The starting design is a nanobody (VHH) against 40S ribosomal protein S12 from Piroplasmida. Every structure and outcome here is a computed prediction, with no affinity measurement behind it.

Target sequence: MAEDGSPEVINYMDEDEHVTDLSTAIQKVLLFSLSHGGLVRGLHEVAKALDSKTAQVCFLSKGCSEPAYVKLVQALCKEHSIPLIETDVDSKTLGQWSGLCKYDIEGKPRKIVGATSVAVKDFGEESEALVFLQKHISKLKK

Starting nanobody: DVQLQESGGGLVQAGGSLRLSCAASGSITSMLNVGWWRQAPGKEREFVARINILGDVDLADSVKGRFTISIDSAENTLALQMNRLKPEDTAVYYCFANWAGTYWGQGTQVTVSS

Backbone model:
Amino acid sequence: MAEDGSPEVINYMDEDEHVTDLSTAIQKVLLFSLSHGGLVRGLHEVAKALDSKTAQVCFLSKGCSEPAYVKLVQALCKEHSIPLIETDVDSKTLGQWSGLCKYDIEGKPRKIVGATSVAVKDFGEESEALVFLQKHISKLKK
Amino acid sequence: DVQLQESGGGLVQAGGSLRLSCAASGSITSMLNVGWWRQAPGKEREFVARINILGDVDLADSVKGRFTISIDSAENTLALQMNRLKPEDTAVYYCFANWAGTYWGQGTQVTVSS
């Protein structure tokens, strides 16, 4: 039991919740990366991170209506050997998980800006979600 | 944290070969990326080579055809075989690994004399 006289550390990992699917793993990985400052968002910023070889993984929403950008991301990931995870998560959800929310003056989400792709430079901390993601990526071998 | 230790640096004549090795405290084949960057005096750190978790290799254009990056799973080491070395290859070579964060070795000096 944590000592009550100390600042309380809320460890959501103390619950018996296991990562059982890819979407949950992506959500948690993006949360950790965002809070650590390792998440890259924005069309130009993602392409720059892929091209500069500083991104470790890239996520791409399958529901994208911008085929030229999708082809660019796919080509950069192939050229620079960056694992690309194409996910069923739509662009609004990916944007929300990546912190692309506008907040009103009361701190409530007002608008979610969608993201076709996001890139990870740093995952922050080791997690069950990161281990799940690593196993998923390793199974993509041809 | 992943701890990395380079070895194999030294002085070599132009045209010669050198093999760098990097030992890791964690399983190299489980890292998202492992590889090498280098830094020459007065220059910014430069990408050299990496292998991702899928086994795909990426090499800087300046070293293609001369350098080979590989993993020895049995020894849990990363290697950089450097052939046809040029004075321009003179630098401190850093092993790196990507897992939750990016981890670096302390570096090993490679000096190529003309």

Numbering runs sequentially along each chain, not by an antibody scheme. The binder's CDR2 reaches the target's loops around K53 and S81 and its helix bearing Q134 and I137. CDR1 lies near target Q56, F123 and Q134, while CDR3 runs along the target's F123–E126 loop. Each variant is compared with the template, the best design so far.

## Variant 1: D58W

Q: Binder D58, in CDR2, forms a salt bridge with target K53 and rests against H80. Is predicted binding worse or better with D58W?

A: Much worse, and the variant cannot be placed reliably on the target. Tryptophan has no charge to pair with the lysine, and its bulk probably crowds the site.

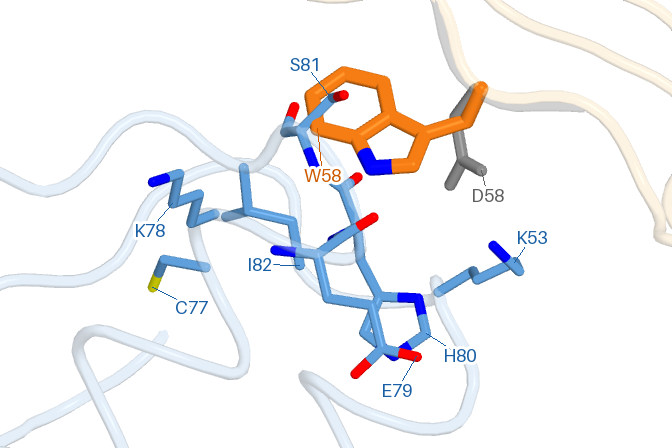
D58W laid onto the template's pose near target K53 and H80, with the old side chain gray, the new one orange and target residues blue. Dashes in these pictures mark polar contacts in a single prediction; the text follows the consensus of the predictions, so the two can differ.

## Variant 2: D56G

Q: Binder D56, in CDR2, only grazes target S81. Does D56G tend to improve or spoil predicted binding?

A: It spoils it badly. Glycine grazes S81 too, so the contacts do not explain the loss. Aspartate may help hold the loop's shape.

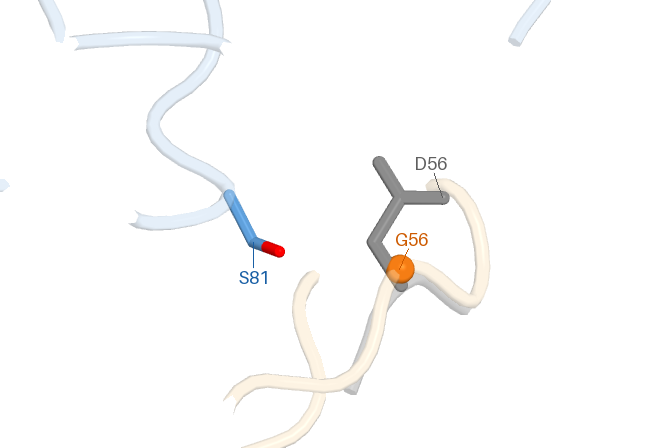
D56G beside target S81.

## Variant 3: I53Q

Q: Binder I53, in CDR2, lies against Q134, I137 and S138 on the target helix. Does I53Q improve predicted binding?

A: No, it makes it far worse, and no dependable binding mode emerges. A flexible, polar glutamine is probably a poor substitute for isoleucine against the hydrophobic I137.

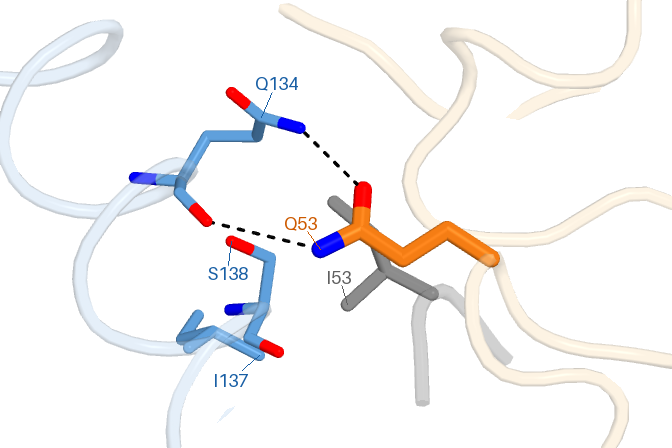
I53Q with target Q134, I137 and S138.

## Variant 4: N33H

Q: Binder N33, in CDR1, makes only glancing contact with target Q56. Does N33H improve the modelled fit at the interface?

A: Yes, predicted binding improves. Histidine rests against Q56 and hydrogen-bonds to its backbone, although binder L54 loses contact with target I137. The ring apparently carries a polar nitrogen a little farther than asparagine can. N33H joins the template.

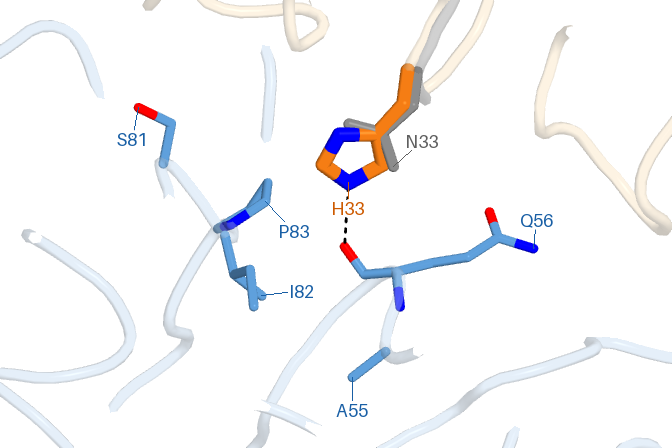
N33H with target A55, Q56 and P83.

## Variant 5: H33W

Q: Binder H33 now lies against target Q56 and bonds to its backbone. Is H33W worth pursuing for predicted binding?

A: No, it is expected to bind far worse, and its position on the target is uncertain. Tryptophan also has a ring NH, but the larger ring probably cannot present it in the same place.

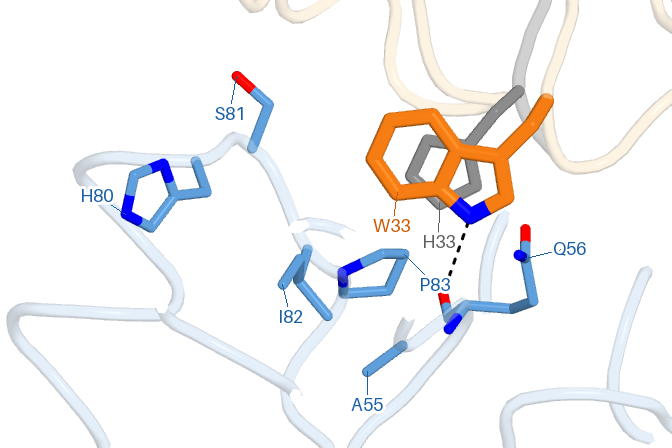
H33W with target Q56, S81 and P83.

## Variant 6: A100R

Q: Binder A100, in CDR3, makes backbone-to-backbone hydrogen bonds with target F123 and G124 and touches E125 and E126. What does A100R do to predicted affinity?

A: It reduces it sharply, leaving no trustworthy model of the complex. The nearby glutamates might seem to invite arginine, but such close backbone pairing probably leaves little room for a long side chain.

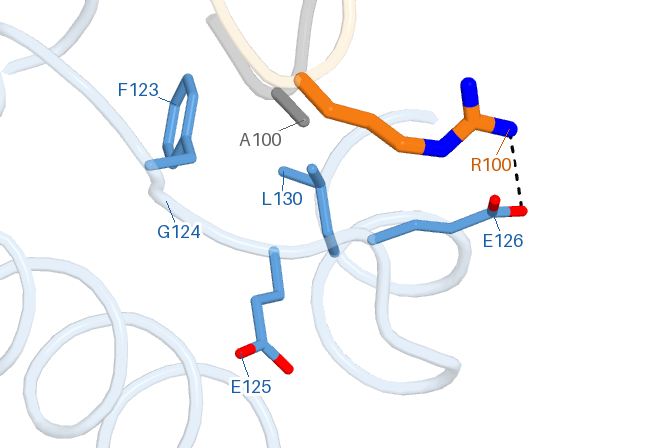
A100R with target F123, G124, E125 and E126.

## Variant 7: H33I

Q: The template's H33 hydrogen-bonds to the backbone of target Q56. Is predicted binding worse or better with H33I?

A: Far worse, with no reliable placement. Isoleucine's side chain cannot form that bond, and its branching may fit poorly where a flat ring sat.

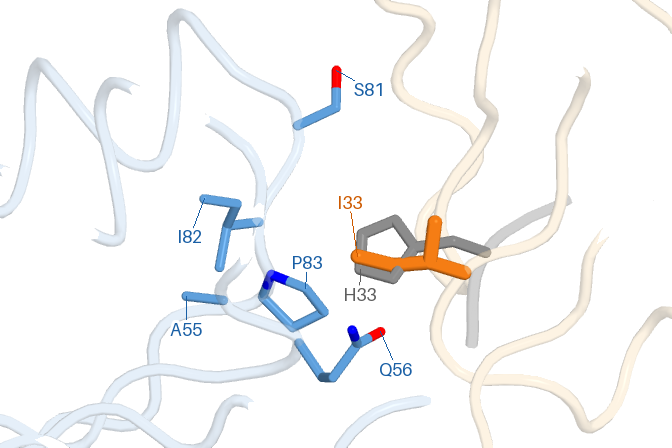
H33I with target A55, Q56 and P83.

## Variant 8: D58E

Q: Binder D58 pairs with target K53 and touches H80. Does D58E tend to improve or spoil predicted binding?

A: It spoils it severely, and the docking becomes uncertain. Glutamate keeps the charge but adds a methylene. Together with D58W, this suggests that the site needs both the charge and the short reach of aspartate.

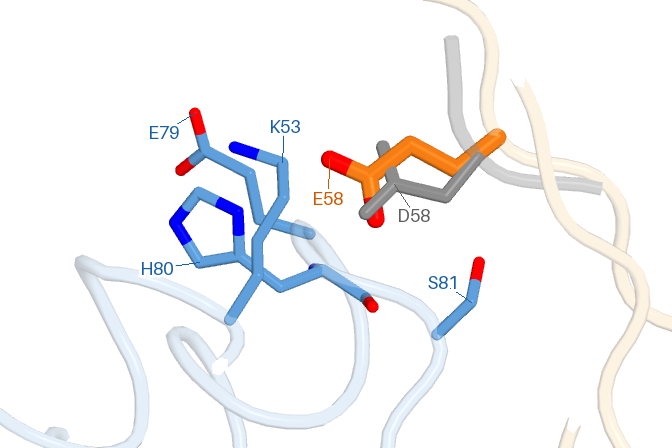
D58E with target K53 and H80.

## Variant 9: D56F

Q: Binder D56 has just a faint contact with target S81. Does D56F improve predicted binding?

A: No, it makes it much worse, and the variant finds no convincing position. As with glycine, losing the aspartate may matter more than what replaces it.

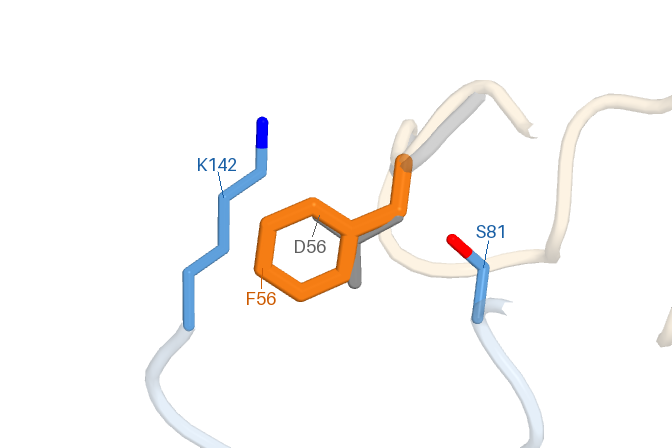
D56F with target S81 and K142.

## Variant 10: N52V

Q: Binder N52, in CDR2, hydrogen-bonds to the backbone of target S81. Does N52V improve the modelled fit at the interface?

A: No, predicted binding worsens greatly, and the arrangement of the complex is unclear. Valine is similar in size but has no amide, so it probably leaves that backbone group without a partner.

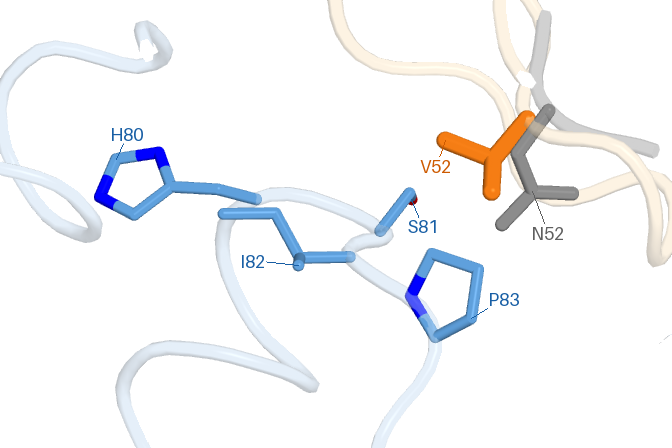
N52V laid onto the template's pose near target H80, S81 and I82.

## Variant 11: D56L

Q: Binder D56 scarcely meets target S81. Is D56L worth pursuing for predicted binding?

A: No, it is expected to bind much worse, even though leucine gains contact with target K142. Glycine, phenylalanine and leucine all remove a negative charge, so aspartate may contribute through electrostatics or loop structure in ways the contacts do not show.

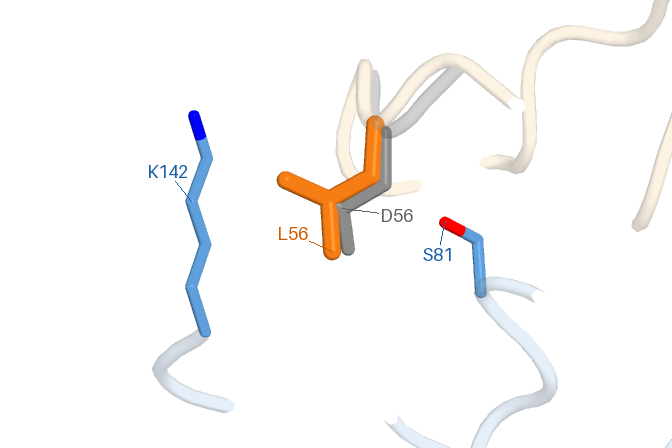
D56L with target S81 and K142.

## Variant 12: R50W

Q: Binder R50, in CDR2, hydrogen-bonds to the backbones of target K53 and H80 and lies along K53. What does R50W do to predicted affinity?

A: It lowers it steeply, and no credible pose results. Arginine's long, multi-pronged side chain can bridge separate target loops, which a rigid indole probably cannot.

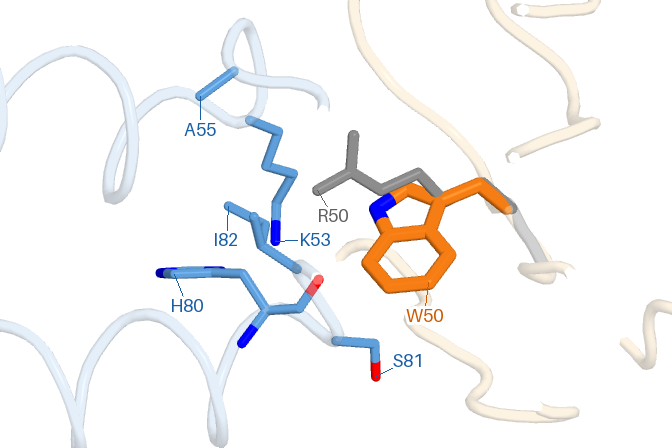
R50W laid onto the template's pose near target K53 and H80.

## Variant 13: S30K

Q: Binder S30, in CDR1, hydrogen-bonds through its backbone to target Q134. Is predicted binding worse or better with S30K?

A: Much worse, with the binder's placement left in doubt. A backbone bond needs no particular side chain, so lysine's length or charge may be disturbing the loop or its approach.

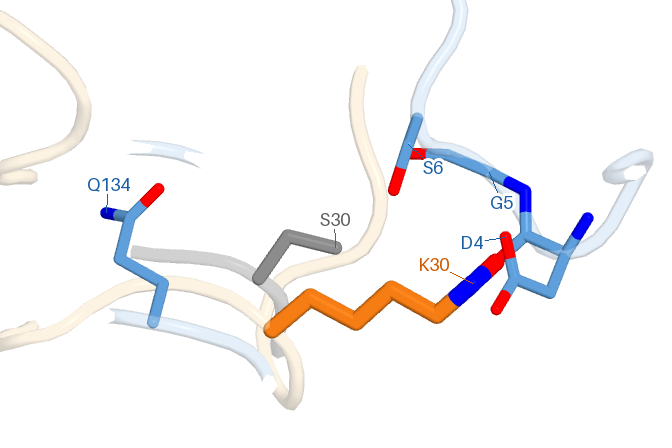
S30K with target D4, G5, S6 and Q134.

## Variant 14: S30N

Q: The template's S30 meets target Q134 through a backbone hydrogen bond. Does S30N tend to improve or spoil predicted binding?

A: It spoils it, though less than lysine does. The backbone bond survives, so the contacts offer no explanation. Both results fit a preference for a small residue.

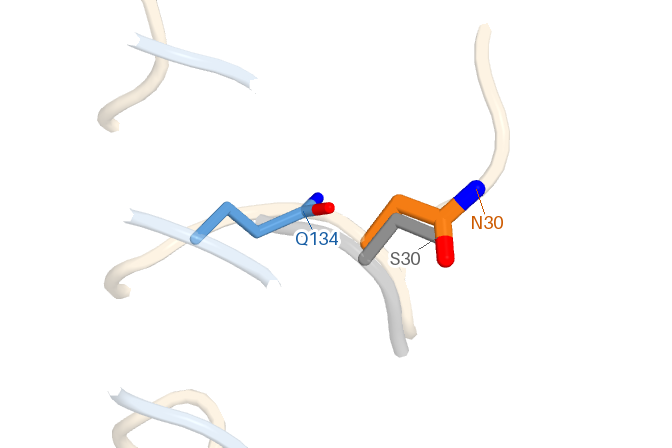
S30N beside target Q134.

## Variant 15: H33Y

Q: Binder H33 sits against target Q56, bonded to its backbone. Does H33Y improve predicted binding?

A: No, it makes it far worse, and the model cannot settle on a pose. Tyrosine's hydroxyl probably overshoots. Of the residues tried here, only histidine appears to combine the right reach with a hydrogen-bonding group.

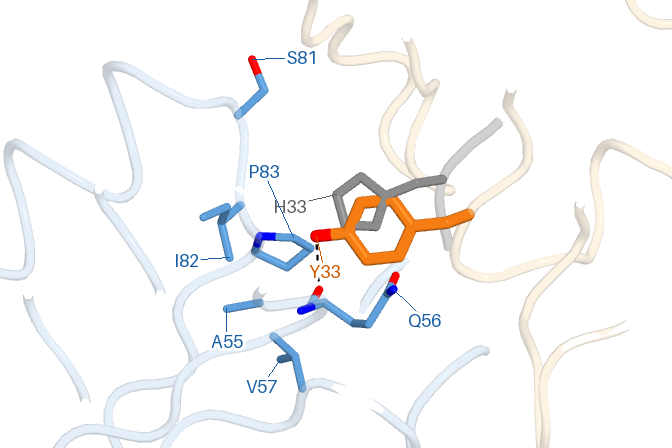
H33Y with target Q56, V57 and P83.

## Variant 16: L32F

Q: Binder L32, in CDR1, rests against target F123. Does L32F improve the modelled fit at the interface?

A: Yes, predicted binding improves. Phenylalanine keeps F123 and also reaches target V57, L130, Q134 and I137. Binder L54 regains target I137 while losing S138. The larger ring likely fills a mostly hydrophobic hollow that leucine only partly occupies. L32F joins the template.

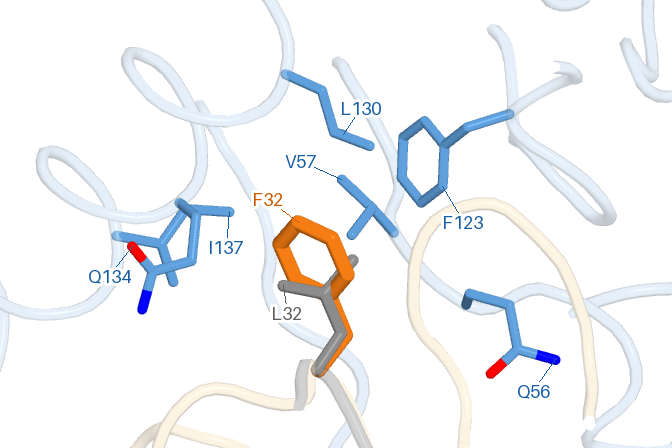
L32F with target V57, F123, L130, Q134 and I137.

## What the target favors

The best design carries L32F and N33H. It is predicted to bind far better than the starting nanobody, and its interface is modelled with confidence.

Final sequence: DVQLQESGGGLVQAGGSLRLSCAASGSITSMFHVGWWRQAPGKEREFVARINILGDVDLADSVKGRFTISIDSAENTLALQMNRLKPEDTAVYYCFANWAGTYWGQGTQVTVSS

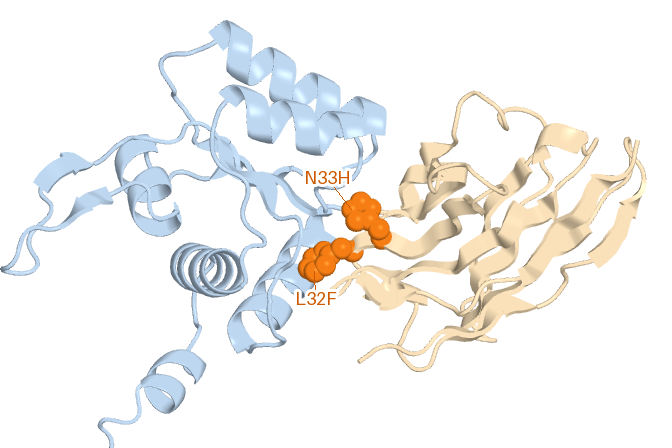
The final complex, with the target pale blue, the binder pale orange and the side chains changed by L32F and N33H as orange spheres.

The predictions favor hydrophobic side chains along the target helix: binder F32 in the hollow between target V57, F123, L130 and I137, and binder I53 against I137. Binder L54 and W99 also cover this helix, but are untested by mutation.

Around target K53, Q56, H80 and S81, the predictions favor polar groups of exact reach. Binder H33, R50 and N52 bond to the target backbone, and binder D58 pairs with target K53. Small residues are preferred at binder positions 30 and 100, where the backbone does the bonding, and binder D56 is best kept despite its faint contact.

By these predictions, a designer should avoid trading those polar groups for hydrophobic or bulkier ones, lengthening the salt-bridging aspartate, putting glutamine at binder position 53, or adding long basic side chains where the binder's backbone meets the target.